# Reshaping an antibody against a bacterial monooxygenase

Our target is an antibiotic biosynthesis monooxygenase from Actinomycetes, possibly just one domain of it.

Target sequence: MSGEVRVLVHHHAEEPEEIRRAYHEVSSALAGVPGMLGNELLESVAGRPGFVVLSRWRDLRSFLAWEQGAEHRRSTAPLRPYQDRDLPVPYAIYQVSAAY

Our binder is an antibody Fv, starting from: VH: EVQLQQSGPELVQPGASVKISCKTSGYDLTKHGMHWVKQSHGKSLEWIGGIYPKINEISYKQSFKDKATLTVDKSSSTAYMELNSLTSEDSAVYYCATRKELYWGQGTLVTVSA VL: DILLTQSPAILSVSPGERVSFSCRASQSVLDFLHWFQQRINGSPRLLIEYADDLASGIPSRFSGSGSGTDFTLTINSVESEDIADYYCQQSAILPQTFGSGTKLEIK

Folding the sequences together gives this model.
């Protein structure tokens, strides 16, 4: 659907299982977030090594409301140490322009 | 423990170049990024740019693209910043800073004499 | 470029008082906002990473809060060693930028 948003946050750890554990902990705490359509943990299989947490949102407004709220900071705390600090910017926000 | 040791103060004439070194210990410059910051009179801090070895990129703030050149010597674990065509506006303290854990060097004073 | 506006420019307080520093971004920087302390003749020292993560070795009287555009650094009970300049920095959008700083003075 046009207007949906995809948020990608890059993660890295020397022990990849730490990220998987943190992701499950964070994702279980995200149940019922208004406007969140789901999320995935993606592991690189080619190119840049590491992980991406991909979240899907109904619209940009719903993501920004959550991001600016107190719940966001508490809910994502387990993953925050693993955000990839070796990238210039560890995240990207996309709006769906087309889908088939 | 990460330590960043910068080269000593520089007194230079207008039009000259200077190359500031930032020797690291406990920090792998082949994998992790290094940033450079200018601190001018009035205490303002300005990001110059950064090297990101994981993606083989160097990023500069636009105003520094023709002023600064960032390099790394991986064999000596040393990062460098060269400033060219110096003017009095380049007189400042320059810092190297790690991206991971945000450690800062002690600073290098550059004074461009009139 | 993202403008970080710090207010006030100078905070003057007595020992033991609670003090708060404000940093406002010209657009959302999510939680990619960091706080640094710089004592006279010193290098910047990380206090708070990612809005509210206390850096290793920093006393618990320091705390951070905020997300998006409005951020606060708080010292719960000011001590004399806290005399310094305080800066916010954003790392969400290149070029990275710093606020103009707030000077903390002790009365």
């Amino acid at each position: 659907m046009s207007g949906e948003v995809r948020v990608l946050v890059h993660h890295h750890a020397e022990e990849p299982e730490e990220i998987r554990r943190a992701y499950h902990e964070v994702s279980s705490a995200l149940a019922g977030v208004p406007g969140m359509l789901g999320n995935e943990l993606l592991e690189s299989v080619a190119g840049r090594p590491g992980f991406v947490v991909l979240s899907r949102w109904r619209d940009l407004r719903s993501f920004l409301a959550w991001e600016q709220g107190a719940e966001h900071r508490r809910s994502t705390a387990p993953l925050r140490p693993y955000q990839d600090r070796d990238l210039p910017v560890p995240y990207a926000i996309y709006q769906v322009s087309a889908a088939y | 423990e990460v330590q960043l040791q910068q080269s000593g103060p520089e007194l230079v004439q207008p039009g000259a170049s200077v190359k500031i070194s930032c020797k690291t210990s406990g920090y792998d410059l082949t994998k992790h990024g290094m940033h450079w910051v200018k601190q001018s009179h009035g205490k303002s801090l300005e990001w110059i740019g950064g090297i990101y070895p994981k993606i083989n990129e160097i990023s500069y703030k636009q105003s520094f693209k023709d002023k600064a050149t960032l390099t790394v010597d991986k064999s000596s674990s040393t990062a460098y910043m060269e400033l060219n065509s110096l003017t009095s506006e380049d007189s400042a303290v320059y810092y190297c800073a790690t991206r991971k854990e945000l450690y800062w060097g002690q600073g290098t004073l550059v004074t461009v004499s009139a | 470029d993202i403008l970080l506006t710090q207010s006030p420019a100078i905070l003057s307080v007595s020992p033991g008082e609670r003090v708060s520093f404000s940093c406002r971004a010209s657009q959302s920087v999510l939680d990619f906002l960091h706080w640094f302390q710089q004592r006279i003749n010193g290098s910047p020292r990380l206090l708070i990473e990612y809005a509210d993560d206390l850096a290793s070795g920093i006393p618990s009287r320091f705390s951070g809060s905020g997300s998006g555009t409005d951020f606060t650094l708080t010292i719960n009970s000011v001590e004399s060693e806290d005399i310094a300049d305080y800066y916010c920095q954003q790392s969400a959008i290149l070029p990275q930028t710093f606020g103009s700083g707030t000077k903390l003075e002790i009365k």

The site combines a loop running from Gln83 to Pro90, neighbouring Tyr91, helical residues Glu67, Arg73 and Arg80, and Arg48 on another loop. Heavy and light chain residues carry H: and L:, target residues have no prefix, and numbering is sequential along each chain.

Nothing here is measured: every structure and outcome is a prediction. Each step is compared with the reference, the best design so far.

## Step 1: H:Tyr52 and L:Asp52

If we change H:tyrosine 52 to arginine and L:aspartate 52 to glutamine, the predicted complex is far less stable. The tyrosine rests against Leu87 and Pro88, and the aspartate pairs with Arg73. The variant cannot be placed reliably, so we can only suspect that losing a ring and a salt bridge is the cause.

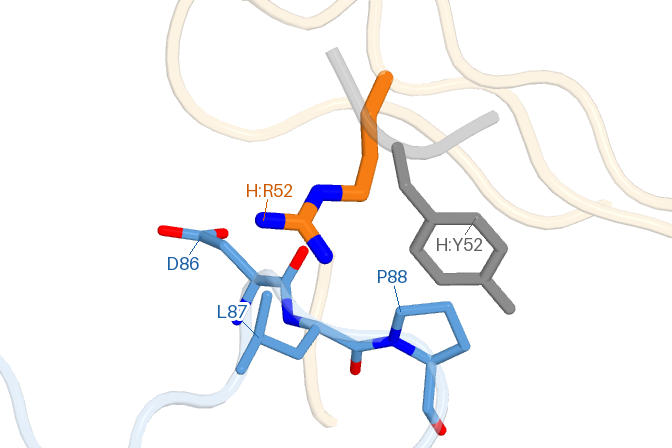
H:tyrosine 52 to arginine, overlaid on the reference pose near Asp86, Leu87 and Pro88, with old side chains gray, new ones orange and target residues blue. These views use one predicted model apiece and draw its polar contacts as dashes; a bond that most other predictions lack is treated as absent in the text.

## Step 2: L:Leu30, L:Glu49 and L:Tyr50

Changing L:leucine 30 to valine, L:glutamate 49 to glutamine and L:tyrosine 50 to arginine weakens the predicted association. Valine no longer reaches Phe63, and glutamine reduces a salt bridge with Arg85 to a hydrogen bond. The new arginine bonds to Gln83 but sits near Arg80 and Arg85, which probably repel it.

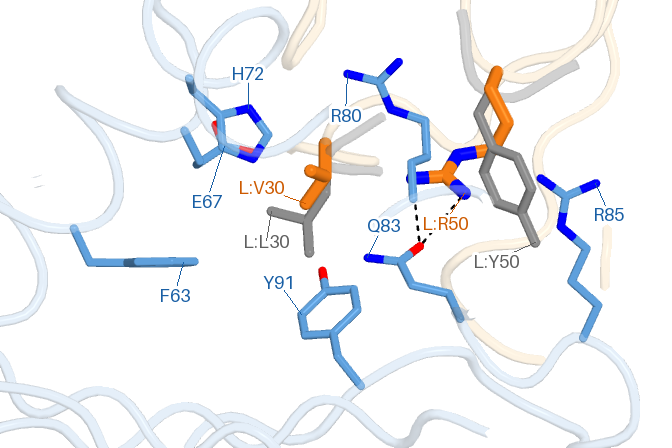
L:tyrosine 50 to arginine and L:leucine 30 to valine, with Phe63, Glu67, Arg80, Arg85 and Tyr91.

## Step 3: H:Glu101, L:Ala92 and L:Leu94

With H:glutamate 101 to leucine, L:alanine 92 to glycine and L:leucine 94 to tyrosine, we expect a much looser binder. In the reference, the glutamate only grazes Arg85, the alanine touches Tyr91, and the leucine covers Pro88 and Val89. Those last two nonpolar contacts may be disrupted, but no dependable pose emerges to tell us.

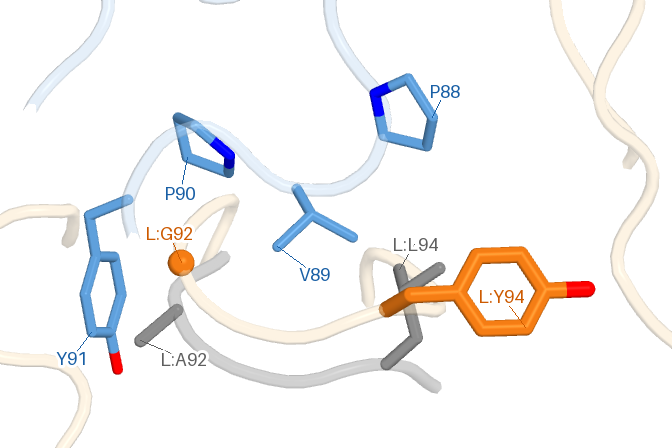
L:alanine 92 to glycine and L:leucine 94 to tyrosine, with Pro88, Val89 and Tyr91.

## Step 4: H:Gly33 and L:Asp31

Swapping H:glycine 33 to serine and L:aspartate 31 to glutamate leaves predicted binding about the same. Serine adds hydrogen bonds to Asp86. Glutamate trades a salt bridge with Arg80 for a hydrogen bond to Gln83 and approaches the like charge of Glu67. Gains and losses may cancel, and we keep the reference.

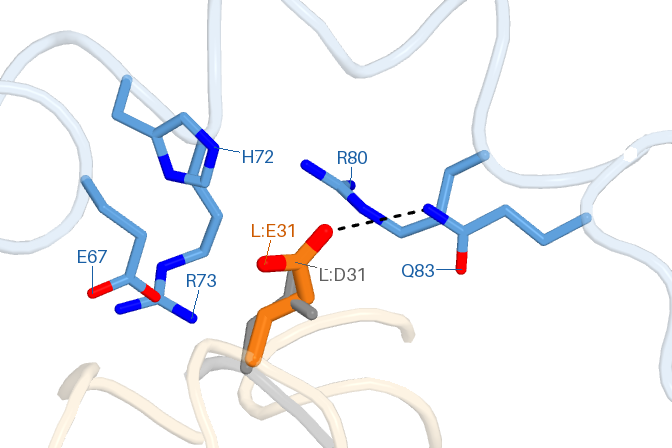
L:aspartate 31 to glutamate, with Glu67, Arg80 and Gln83.

## Step 5: L:Tyr50, L:Leu94 and L:Gln96

For predicted binding, changing L:tyrosine 50 to histidine, L:leucine 94 to glycine and L:glutamine 96 to arginine is strongly detrimental. The variant's position is uncertain. Plausibly, histidine covers Arg80 and Arg85 less well, and glycine leaves Pro88 and Val89 bare. The original glutamine merely brushes Pro88.

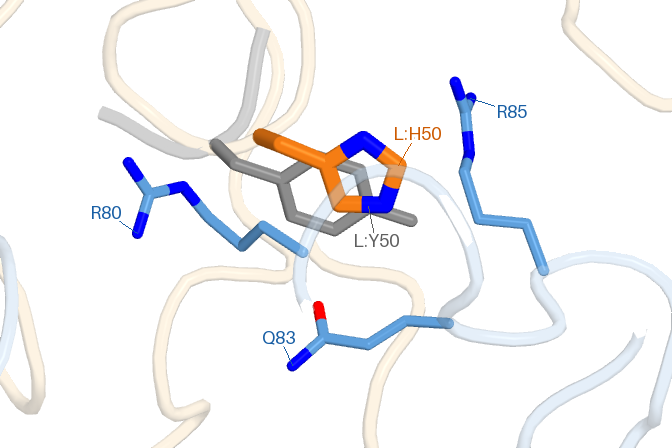
L:tyrosine 50 to histidine, with Arg80, Gln83 and Arg85.

## Step 6: H:Gly33, L:Asp53 and L:Ala92

Give the binder H:glycine 33 to lysine, L:aspartate 53 to glutamine and L:alanine 92 to proline, and the modelled complex is much less stable. Glutamine cannot keep the salt bridge to Arg80, while lysine and proline may fit poorly beside Asp86 and Tyr91. Without a trustworthy pose, these remain guesses.

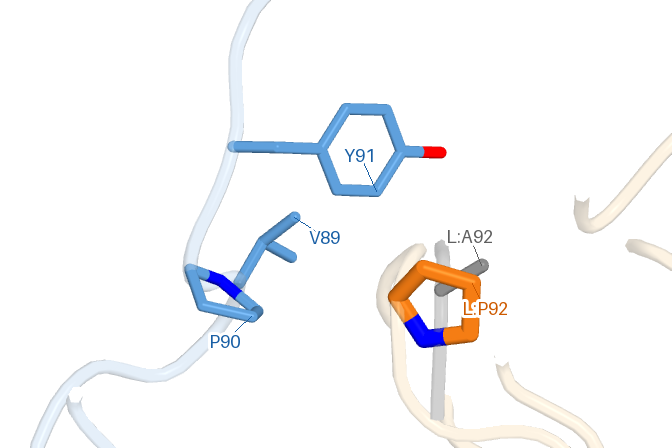
L:alanine 92 to proline, overlaid on the reference pose near Val89, Pro90 and Tyr91.

## Step 7: L:Leu30 and L:Ala92

Changing L:leucine 30 to glutamate and L:alanine 92 to valine greatly weakens the computed association. The leucine lies against Phe63, Glu67 and Tyr91, so an acid there would probably face repulsion from Glu67. Valine may also crowd Tyr91, though again the variant has no reliable placement.

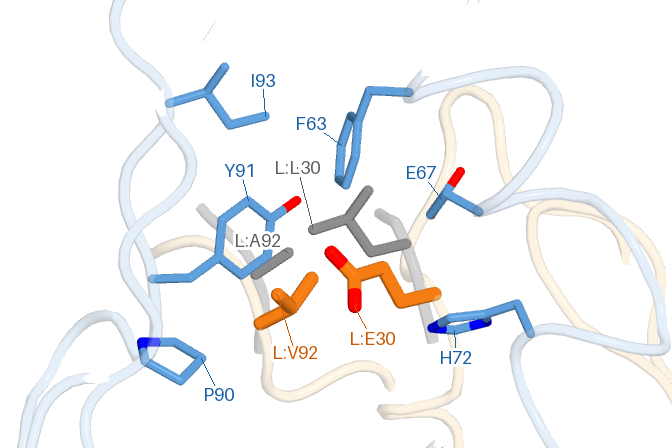
L:leucine 30 to glutamate and L:alanine 92 to valine, with Phe63, Glu67 and Tyr91.

## Step 8: H:Ile55, H:Arg99 and H:Lys100

With H:isoleucine 55 to valine, H:arginine 99 to proline and H:lysine 100 to glycine, the binder is predicted to be tighter. Valine keeps Arg48 and Leu87 but loses Pro88. Proline still touches Arg85, without the hydrogen bond to its backbone. Glycine, replacing a lysine with no lasting contact, just grazes Arg85.

Those contacts hardly explain a gain, although L:Tyr50 now engages Gln83. Perhaps removing two positive charges near Arg85 helps. All three changes enter the reference.

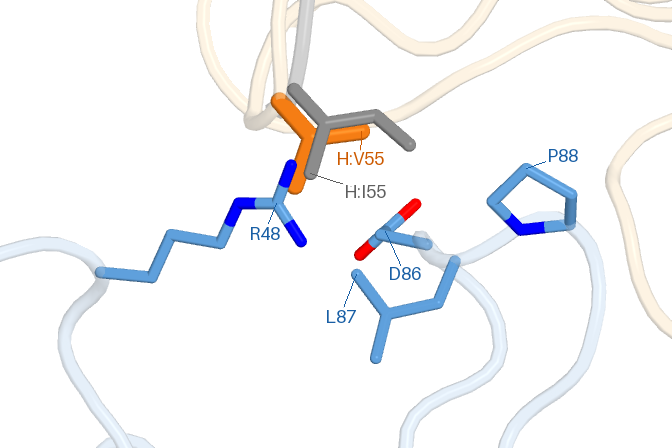
H:isoleucine 55 to valine, with Arg48, Leu87 and Pro88.

## Step 9: L:Ala51 and L:Gln96

Swapping L:alanine 51 to valine and L:glutamine 96 to tyrosine boosts predicted binding. Position 51 only skims Arg73 either way. The glutamine has no stable contact, whereas the longer tyrosine hydrogen-bonds to the backbone of Pro88. That bond is a likely contributor, though untested alone. We carry both changes forward.

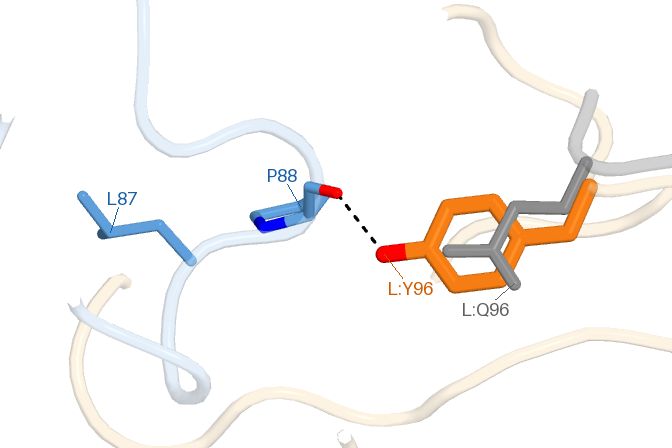
L:glutamine 96 to tyrosine, with Leu87 and Pro88.

## Step 10: L:Ala92 and L:Leu94

Changing L:alanine 92 to leucine and L:leucine 94 to isoleucine is strongly detrimental to modelled binding. Isoleucine keeps Pro88 and adds Val89. But the alanine's backbone now hydrogen-bonds to Tyr91 in the reference, and leucine loses that bond. L:Phe32 also leaves Pro90, suggesting that the added bulk disturbs a close fit.

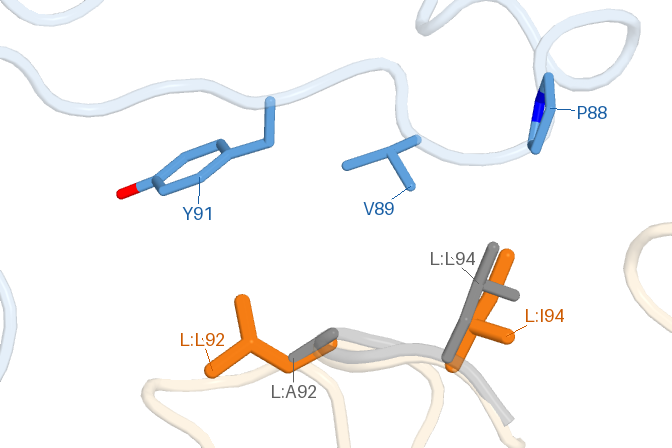
L:leucine 94 to isoleucine and L:alanine 92 to leucine, with Pro88, Val89 and Tyr91.

## Step 11: H:Tyr52, L:Asp31 and L:Ile93

If we change H:tyrosine 52 to tryptophan, L:aspartate 31 to glycine and L:isoleucine 93 to glutamine, the predicted complex is about as stable as before. Tryptophan still covers Leu87 and Pro88, and position 93 stays peripheral. Glycine loses the aspartate's current salt bridge, with Arg73, but removes a negative charge near Glu67, possibly an even trade. The reference stands.

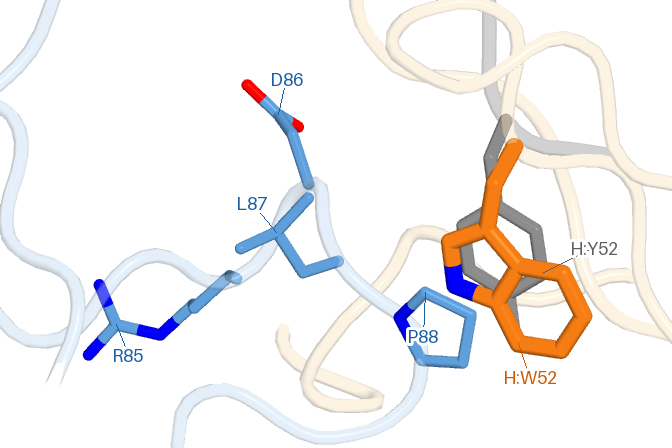
H:tyrosine 52 to tryptophan, with Asp86, Leu87 and Pro88.

## Step 12: H:Glu101 and L:Phe32

Changing H:glutamate 101 to phenylalanine and L:phenylalanine 32 to tyrosine strengthens the predicted association. Tyrosine keeps the ring against Pro90 and Tyr91 and adds a hydrogen bond to Gln83, while L:Tyr50 loses its own. Position 101 holds no persistent contact either way, but may act indirectly, as H:Leu102 now meets Arg85. Both changes join the reference.

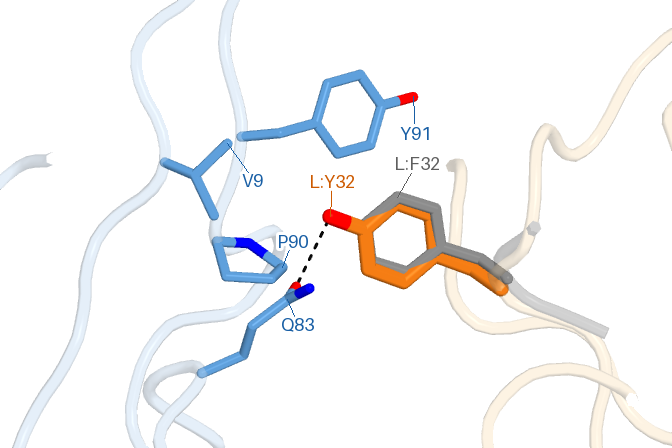
L:phenylalanine 32 to tyrosine, with Gln83, Pro90 and Tyr91.

## Step 13: L:Leu30, L:Val51 and L:Asp52

With L:leucine 30 to glutamate, L:valine 51 to isoleucine and L:aspartate 52 to proline, we expect a far looser binder. Glutamate loses Tyr91 and sits beside the like charge of Glu67. Positions 51 and 52 both leave Arg73, giving up a salt bridge, and only graze Arg80. New contacts nearby apparently cannot compensate.

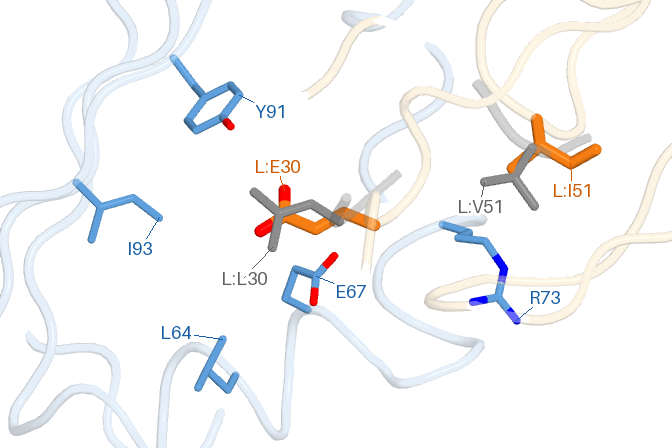
L:leucine 30 to glutamate and L:valine 51 to isoleucine, with Glu67, Arg73 and Tyr91.

## Step 14: H:Val55 and H:Leu102

Swapping H:valine 55 to phenylalanine and H:leucine 102 to valine impairs predicted binding. Phenylalanine adds Pro49 to its contact with Arg48, and position 102 keeps Arg85. However, H:Lys54 loses its salt bridge with Asp84 and H:Tyr52 loses Leu87, so the larger ring may be displacing its neighbours.

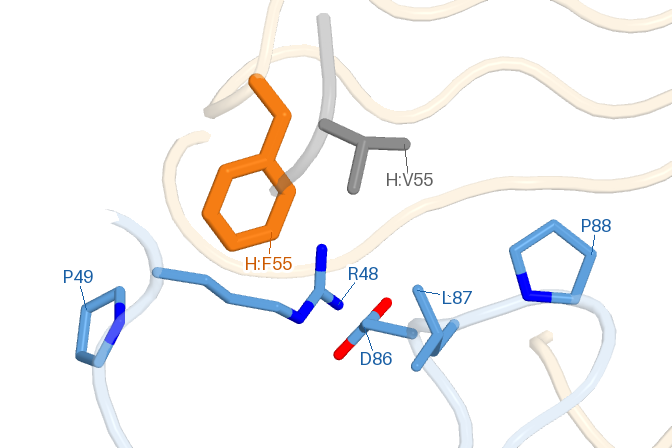
H:valine 55 to phenylalanine, with Arg48, Pro49 and Leu87.

## Step 15: H:Tyr52 and L:Asp31

For computed binding, changing H:tyrosine 52 to phenylalanine and L:aspartate 31 to glycine is roughly neutral. Phenylalanine keeps Leu87 and Pro88, suggesting the hydroxyl is dispensable. Glycine preserves a backbone bond to Glu67, shedding both the nearby negative charge and the bonds to His72 and Arg73. We keep the reference.

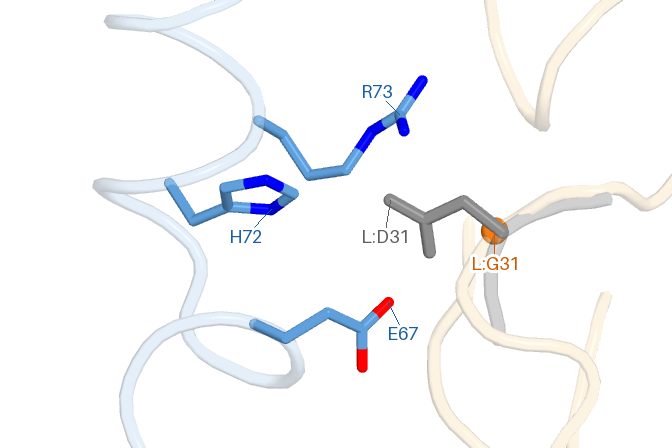
L:aspartate 31 to glycine, with Glu67, His72 and Arg73.

## Step 16: H:Val55, H:Pro99 and L:Tyr32

With H:valine 55 to glutamate, H:proline 99 to lysine and L:tyrosine 32 to threonine, the predicted complex is far less stable. Glutamate gains a salt bridge with Arg48, but H:Lys54 loses its own with Asp84. The new lysine leaves Arg85, and threonine cannot reach Gln83. One new charge pair seems insufficient to cover these losses.

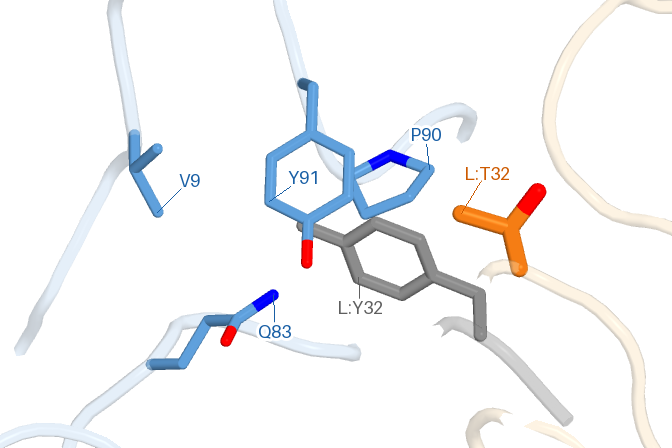
L:tyrosine 32 to threonine, with Gln83, Pro90 and Tyr91.

## What this target wants

The best design combines the changes from steps 8, 9 and 12. It has a confidently modelled interface and is predicted to bind far better than the start.

Final sequences: VH: EVQLQQSGPELVQPGASVKISCKTSGYDLTKHGMHWVKQSHGKSLEWIGGIYPKVNEISYKQSFKDKATLTVDKSSSTAYMELNSLTSEDSAVYYCATPGFLYWGQGTLVTVSA VL: DILLTQSPAILSVSPGERVSFSCRASQSVLDYLHWFQQRINGSPRLLIEYVDDLASGIPSRFSGSGSGTDFTLTINSVESEDIADYYCQQSAILPYTFGSGTKLEIK

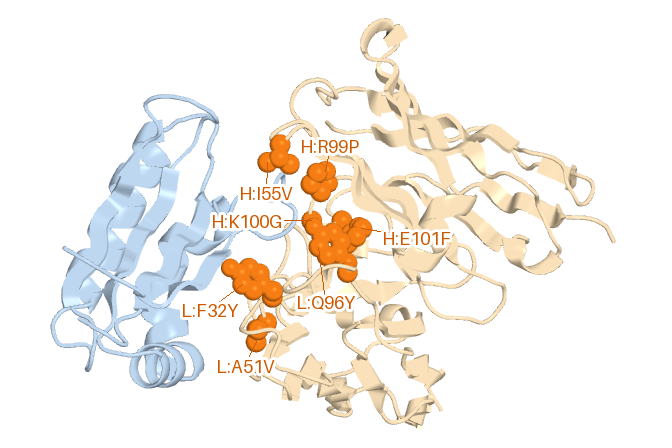
The final complex, with the target pale blue, the binder pale orange and side chains that differ from the start as orange spheres.

Because changes come in groups, our lessons about single positions are inferences. Along the Gln83 to Tyr91 stretch, the predictions favor rings and well-placed hydrogen bonds: an aromatic at H:52 over Leu87 and Pro88, L:Tyr32 reaching Gln83, and L:Tyr96 reaching the backbone of Pro88. They also favor modest nonpolar side chains at H:55, H:99 and L:30, with L:Leu94 on Pro88 and alanine at L:92.

Complementary charges complete the modelled interface. L:Glu49, L:Asp52 and L:Asp53 meet Arg85, Arg73 and Arg80, with L:Tyr50 packed against the last, while H:Lys54 and H:His32 engage Asp84 and Asp86. L:31 appears tolerant.

The predictions argue against positive charge near Arg80 and Arg85, an acid at L:30 beside Glu67, and changes at H:55 that cost the Asp84 salt bridge. They also caution against replacing L:Ala92, since every variant that does so is predicted to bind far worse.